# Tuning a minibinder against FliW, swap by swap

Our target was the flagellar assembly factor FliW from Bacillaceae.

Target sequence: MVIQTKYHGEMNLDEKEVLHFPSGIPGFLEEKKFVLVPLDHNSPFVILQSIRSADLGFVVVNPFDFTQEYEFKLSDGEKERLQIEDNFSISVYTILTLKEPFEESTVNLQGPIIINENKKLAKQIILSDSTYTTKHKLFIEKTAK

Starting binder sequence: SLEIRAEPGEKETVGATREFLALSIEERRARMRVALRRLVEILRAASEGGDAGVREPRETAERNDEAAVDYPSQ

Every structure and outcome here was computed rather than measured, with effects on binding inferred from models of the complex.

## 1. Binder positions 38 and 69

We began with p.Arg38Lys/p.Val69Thr, which left predicted affinity about the same. Arg38, in the binder's second helix, had formed a salt bridge with target Asp40. Val69, in its third helix, had rested against target Tyr7 and Gly57, with a backbone hydrogen bond to the latter. Neither replacement kept a lasting contact, so these interactions looked dispensable. The starting design remained the current lead.

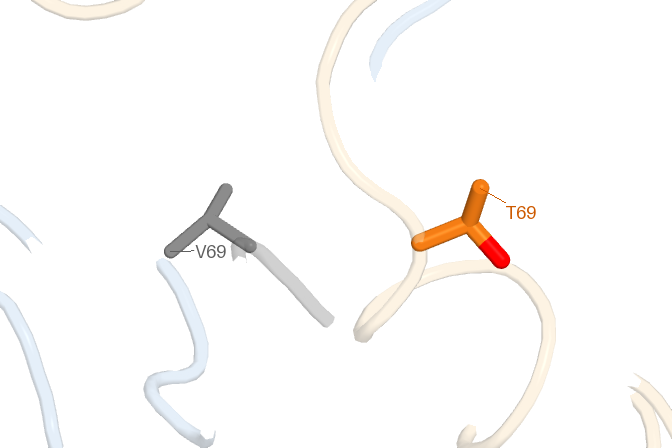
In this overlay of the old binder on the new pose, p.Val69Thr has its old side chain in gray and its new one in orange, with no target residue (blue in other close-ups) near enough to draw. Throughout, dashed lines are the polar contacts of just the one model drawn; only those that persist from model to model count as bonds in the text.

## 2. Binder position 69

With p.Val69Arg alone, we had a far better predicted binder. Arginine gave up the valine's contacts and made no stable ones of its own, but the pose shifted. Binder Ile42, Val54 and Glu56 now met target Asp40, Leu98 and Lys6, respectively, while some other contacts fell away. Threonine had also let go of the target, so the benefit probably came from the new seating. This variant became the current lead.

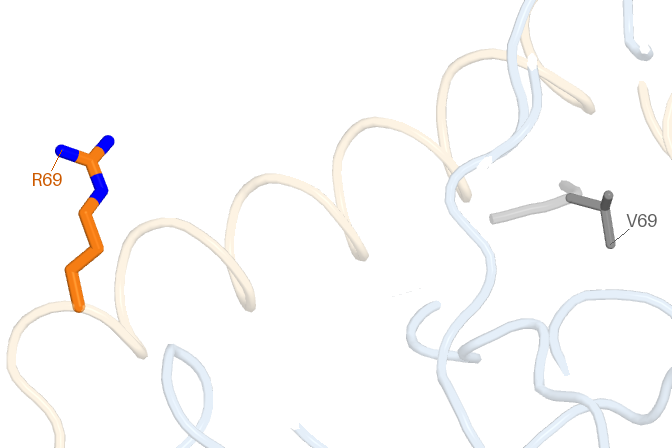
Here p.Val69Arg is shown with the old binder superimposed on the new pose and no target residue in range.

## 3. Binder position 11

The swap p.Lys11Arg made little difference to predicted binding. This loop lysine had no persistent partner, and arginine only grazed target Phe88. Trading one long, positive side chain for another apparently mattered little here, and lysine stayed.

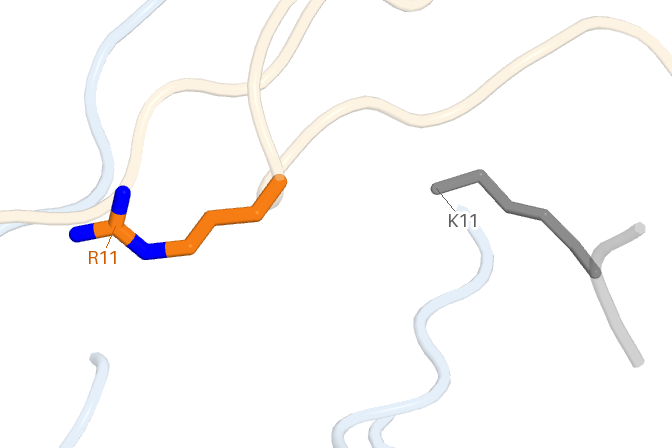
The old binder is overlaid on the new pose at p.Lys11Arg, with no target residue nearby.

## 4. Binder position 9

Next came p.Gly9Asp, again with essentially unchanged predicted affinity. Neither residue engaged FliW from this loop position, so the added charge had no partner. We kept the current lead.

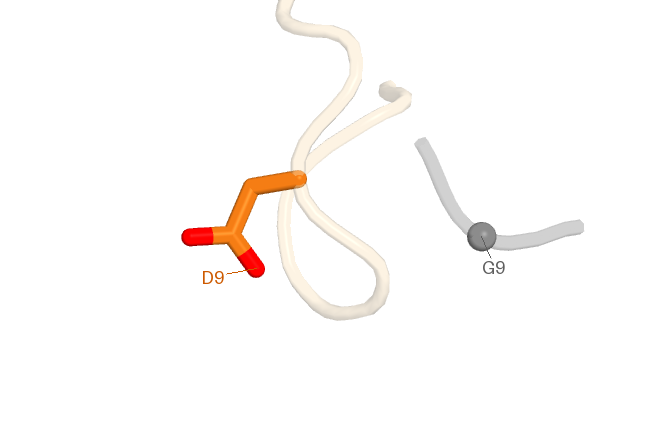
This overlay of the old binder on the new pose shows p.Gly9Asp, too far from the target for any of its residues to appear.

## 5. Binder position 65

The variant p.Asp65Pro was a far poorer predicted binder. In the third helix, the aspartate had hydrogen-bonded to target Thr134 and paired with target Lys135. Proline merely leaned on Thr134, and binder Gln74 lost its hydrogen bonds to the backbone of target Lys73 and Ser75. Because proline lacks the backbone NH that a helix relies on, a disturbed helix was a plausible cause. The swap was dropped.

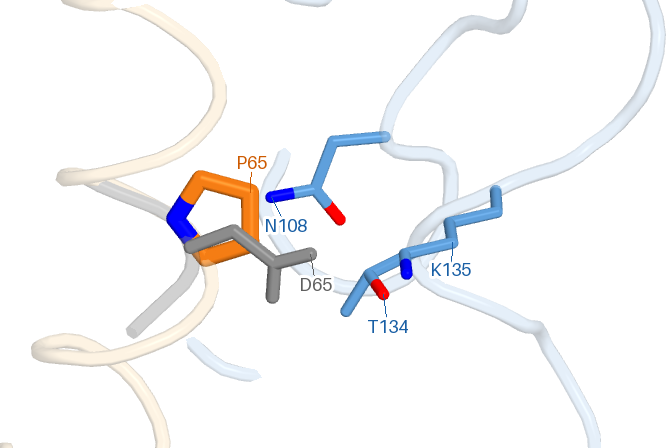
Target Asn108, Thr134 and Lys135 are drawn around p.Asp65Pro.

## 6. Binder positions 20 and 60

Together, p.Phe20Leu/p.Thr60Ala had little effect on expected affinity. In the first helix, Phe20 had touched target Pro44 and Asp65, and the smaller leucine reached only Asp65. In the third, alanine preserved the threonine's contacts with target Phe28 and Phe58, suggesting that the hydroxyl was unnecessary. Neither swap was retained.

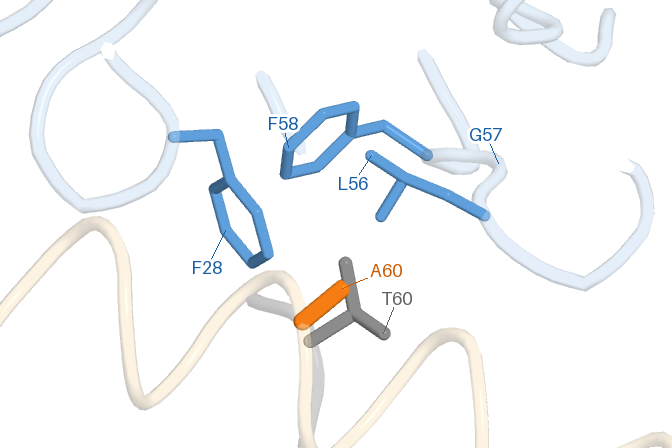
The swap p.Thr60Ala appears with target Phe28, Leu56, Gly57 and Phe58.

## 7. Binder position 2

For p.Leu2Met, predicted binding held level. Both residues, in the binder's N-terminal strand, made a backbone hydrogen bond with target Leu74 and touched target Asn87. Flexible methionine also reached target Lys79, Ile84 and Ile90. Those extra contacts brought no evident reward, perhaps because backbone pairing mattered more here. Leucine remained.

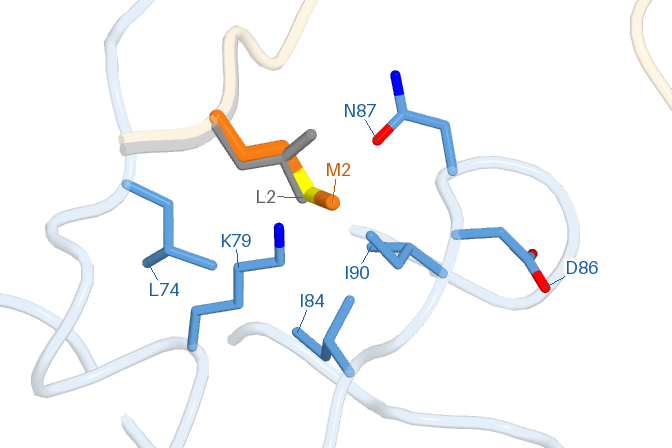
This view places p.Leu2Met among target Leu74, Lys79, Ile84, Asp86, Asn87 and Ile90.

## 8. Binder position 57

The swap p.Pro57Phe was expected to enhance affinity. From the third helix, proline had only brushed target Tyr7 and Val59. Phenylalanine settled against both and against target Ile47, Gly57 and Phe58, while neighboring binder Glu56 gained a hydrogen bond to Tyr7. The ring seemed to fill an underused hydrophobic patch, and removing a helical proline may also have helped. We took this forward as the current lead.

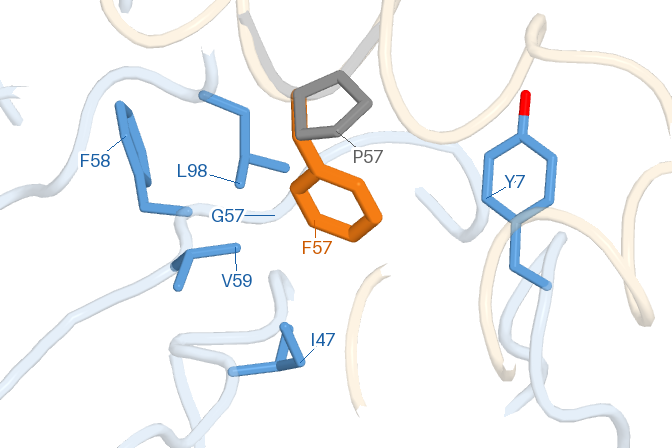
Target Tyr7, Ile47, Gly57, Phe58, Val59 and Leu98 surround p.Pro57Phe.

## 9. Binder position 9

Tried on the updated lead, p.Gly9Asp once more left modelled affinity about where it was. As before, neither glycine nor aspartate held on to the target from this loop, and glycine stayed.

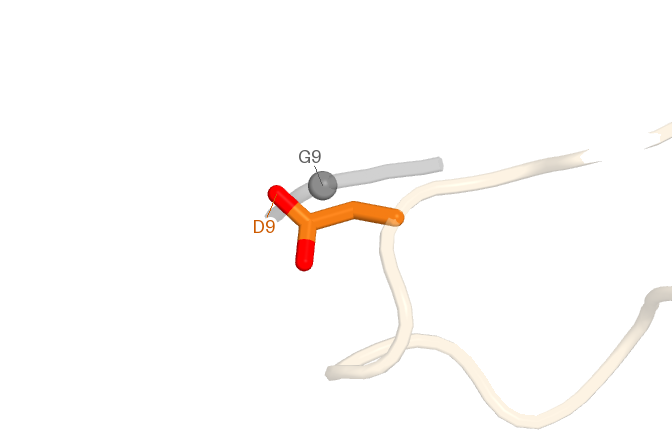
The close-up shows p.Gly9Asp with no target residue within drawing distance.

## 10. Binder position 43

The variant p.Leu43Thr was a comparable predicted binder. This second-helix leucine had only skimmed target Tyr7, His8, Leu39 and Leu98, and the shorter, more polar threonine made no regular contact. There was apparently little to lose, and the current lead stood.

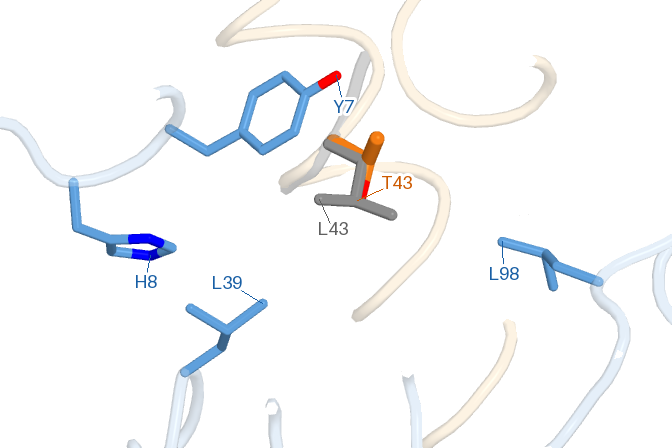
Here p.Leu43Thr is seen with target Tyr7, His8, Leu39 and Leu98.

## 11. Binder position 63

With p.Arg63Lys, expected affinity scarcely moved. The third-helix arginine had lain against target Gly27 and Phe28 and hydrogen-bonded to the Gly27 backbone. Lysine kept only the Phe28 contact, so that hydrogen bond seemed optional. We stayed with arginine.

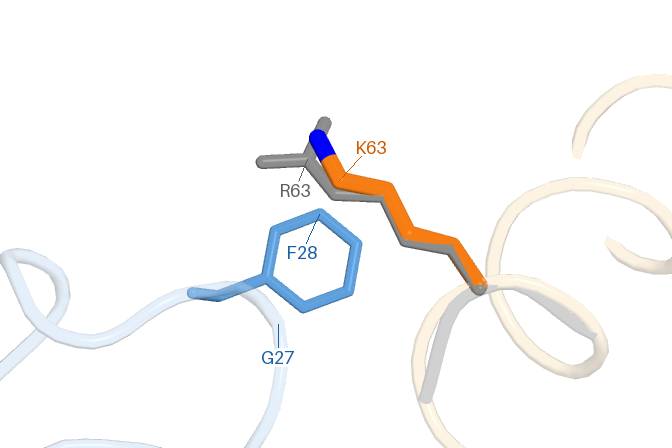
Target Gly27 and Phe28 are shown beside p.Arg63Lys.

## 12. Binder positions 42 and 65

The pair p.Ile42Met/p.Asp65Ile gave no clear change in predicted binding. In the second helix, methionine exchanged the isoleucine's contact with target Asp40 for a glancing one with target Tyr7. At binder position 65, isoleucine touched target Thr134 but lost the hydrogen bond and salt bridge, just as proline had. Unless the methionine compensated, this pointed to proline's backbone as the earlier problem. Neither swap was kept.

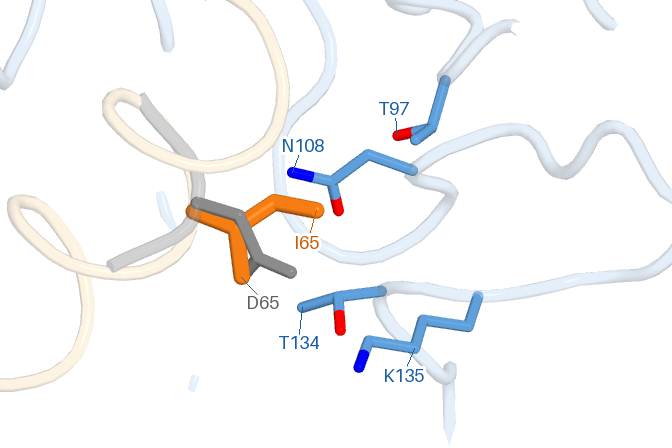
The swap p.Asp65Ile is drawn with target Thr97, Asn108, Thr134 and Lys135.

## 13. Binder positions 8 and 13

Combining p.Pro8Val/p.Thr13Arg produced a better predicted binder. Both sat in the loop after the binder's strand. Pro8 had lacked a regular partner, whereas valine nestled against the hydrophobic target residues Phe64 and Ile90. Thr13 had touched target Asn87 and Phe88, hydrogen-bonding to the Asn87 backbone. Arginine instead lay against target Asn62 and formed a salt bridge with target Asp65.

Binder Val14 meanwhile left Phe64 and Ile90, so the loop appeared to have rearranged. Both new side chains suited their surroundings, and we could not divide the credit. The pair entered the current lead.

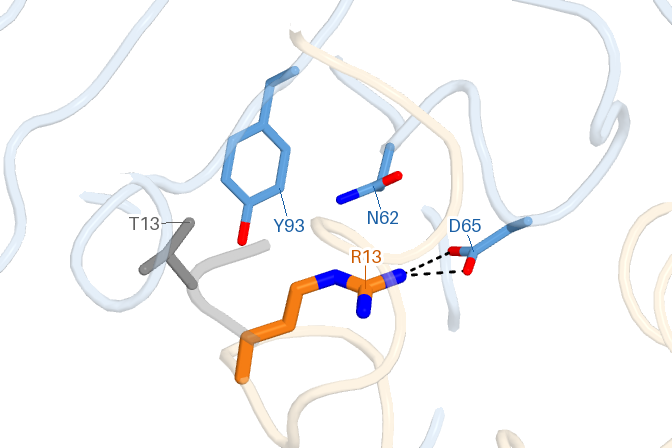
With the old binder laid over the new pose, p.Thr13Arg is shown near target Asn62, Asp65 and Tyr93.

## 14. Binder position 33

The charge reversal p.Arg33Glu left predicted affinity roughly intact. In the second helix, arginine had formed a salt bridge with target Glu103, and glutamate now put a like charge beside it. Both residues, however, lay against target Phe102 and Phe139, which suggested that this contact mattered more than the charge. Arginine was retained.

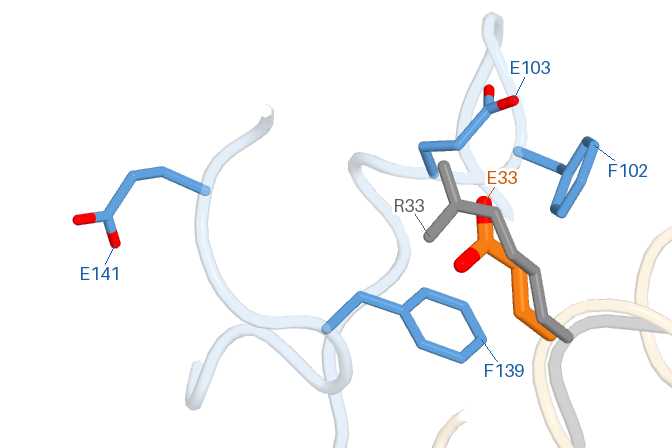
Target Phe102, Glu103, Phe139 and Glu141 frame p.Arg33Glu.

## 15. Binder positions 35 and 61

The swaps p.Ala35Tyr/p.Ala61Glu were expected to reduce affinity. In the second helix, tyrosine kept the alanine's contacts with target Pro44 and Phe45 and added Phe66. In the third, glutamate stayed against target Thr97, adding a hydrogen bond to it and a salt bridge to target Lys135.

Those gains do not explain the outcome. Binder Met32 did lose target Phe45 and Asp65, hinting at crowding by the tyrosine, but neither swap was tested alone. Both alanines stayed.

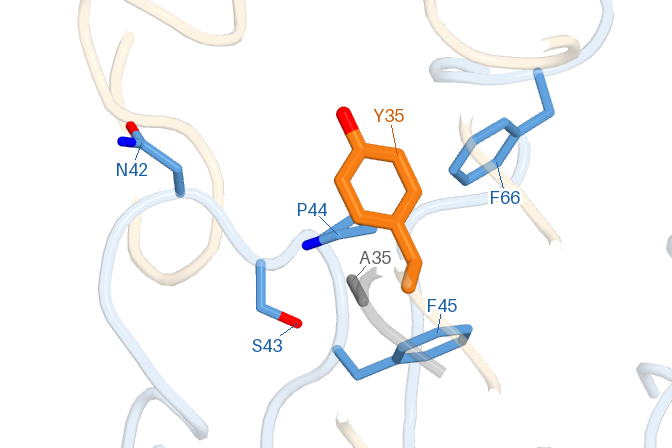
This view shows p.Ala35Tyr with target Asn42, Ser43, Pro44, Phe45 and Phe66.

## 16. Binder positions 4 and 63

With p.Ile4Trp/p.Arg63Ile, we got a poorer predicted binder. Ile4, in the strand, had touched target Phe64 and Phe72 and shared a backbone hydrogen bond with Phe72. Tryptophan reached target Leu74, Ile90 and Val92 but lost Phe64 and that bond, and binder Ser1 lost its bond to target Asp76.

Isoleucine at binder position 63 kept only target Phe28, as lysine had done without penalty. Suspicion therefore fell on the bulky ring disrupting strand pairing, though this was not isolated. We discarded both swaps.

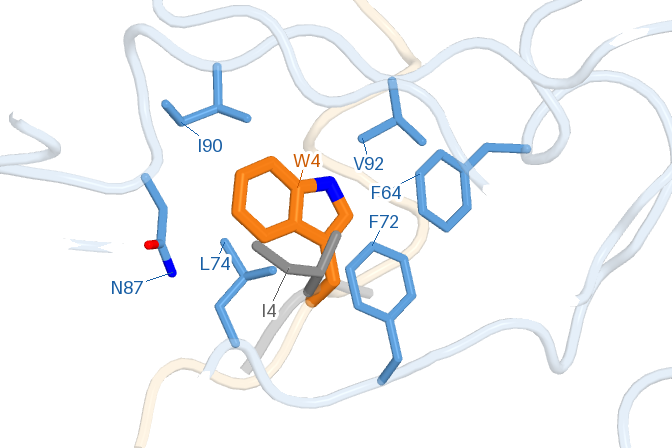
Target Phe64, Phe72, Leu74, Asn87, Ile90 and Val92 are drawn around p.Ile4Trp.

## 17. Binder position 5

The variant p.Arg5Gly was much the same predicted binder as the current lead. Just beyond the strand, arginine had formed a salt bridge with target Glu71, whereas glycine made only faint contact with target Phe64, Tyr70 and Glu71. Another salt bridge thus seemed expendable. The swap was not adopted.

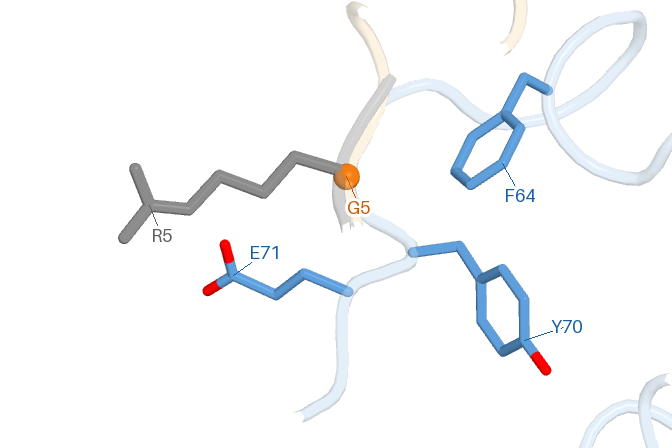
Here p.Arg5Gly appears alongside target Phe64, Tyr70 and Glu71.

## 18. Binder positions 36 and 52

The combination p.Leu36Lys/p.Ala52Ile was expected to reduce affinity sharply. From the second helix, Leu36 had fitted among target Phe45, Leu96, Leu98, Phe102 and Phe139. Lysine retained only Phe102 and Phe139 from this group and paired with target Glu103. In the third helix, Ala52 had merely grazed target Tyr7, and isoleucine made no lasting contact.

Replacing leucine with a charged residue in so hydrophobic a pocket was the likelier cause, although the swaps were not separated. Neither was carried forward.

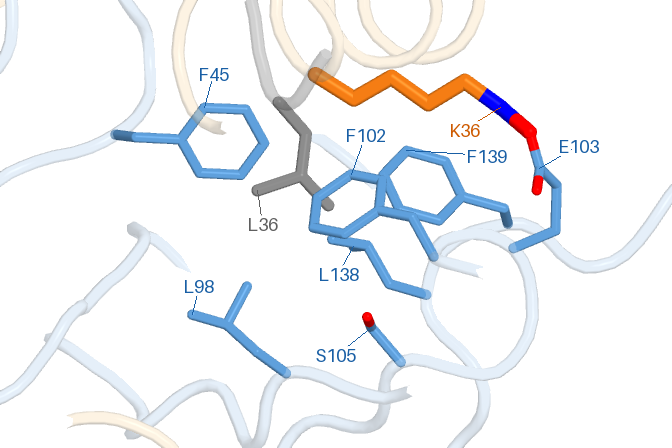
The swap p.Leu36Lys is shown with target Phe45, Leu98, Phe102, Glu103, Ser105, Leu138 and Phe139.

## 19. Binder position 67

The swap p.Ala67Leu yielded a poorer predicted binder. This third-helix alanine had sat against target Pro26, while leucine met target Gly27 instead. The larger side chain may not have fitted the alanine's place against this target loop, so we kept alanine.

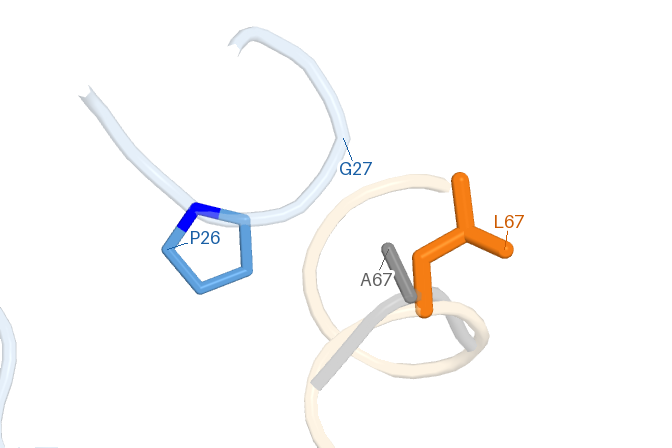
Target Pro26 and Gly27 appear next to p.Ala67Leu.

## What FliW asked of a binder

The best design was variant 13, carrying p.Pro8Val/p.Thr13Arg/p.Pro57Phe/p.Val69Arg. It was a far better predicted binder than the start, with a confidently modelled interface.

Final binder sequence: SLEIRAEVGEKERVGATREFLALSIEERRARMRVALRRLVEILRAASEGGDAGVREFRETAERNDEAARDYPSQ

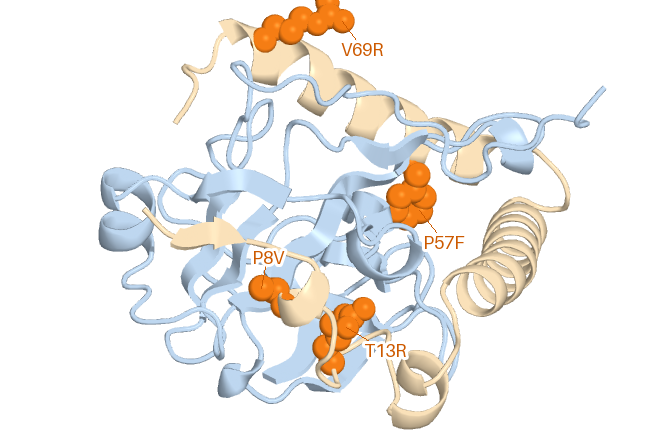
The whole final complex has the target in pale blue, the binder in pale orange and the side chains that differ from the start as orange spheres.

So what did the predictions favor? Above all, they favored hydrophobic side chains sized to their sites. Binder Leu36 occupied the pocket around target Phe45, Leu96, Leu98, Phe102 and Phe139, with binder Met32 alongside. An aromatic ring at binder position 57 covered the patch around target Tyr7, Ile47 and Val59. Binder Leu2 and Ile4 paired through their backbones with target Leu74 and Phe72.

In the binder's loop, the models preferred Val8 and Arg13 together, matching a hydrophobic patch and an acidic residue on the target. They also preferred arginine at binder position 69, apparently through the pose it encouraged, since it ended up near the like-charged target Lys135. Salt bridges from binder positions 5, 33, 38 and 65 could be lost with little predicted cost.

The predictions argued against proline at binder position 65 and against enlarging Ala67. More tentatively, because these came from paired swaps, they disfavored a charge at position 36, tryptophan at 4, and tyrosine at 35 combined with glutamate at 61. Extra contacts alone did not reliably raise predicted affinity, which seemed to depend more on a good hydrophobic fit and an undisturbed backbone.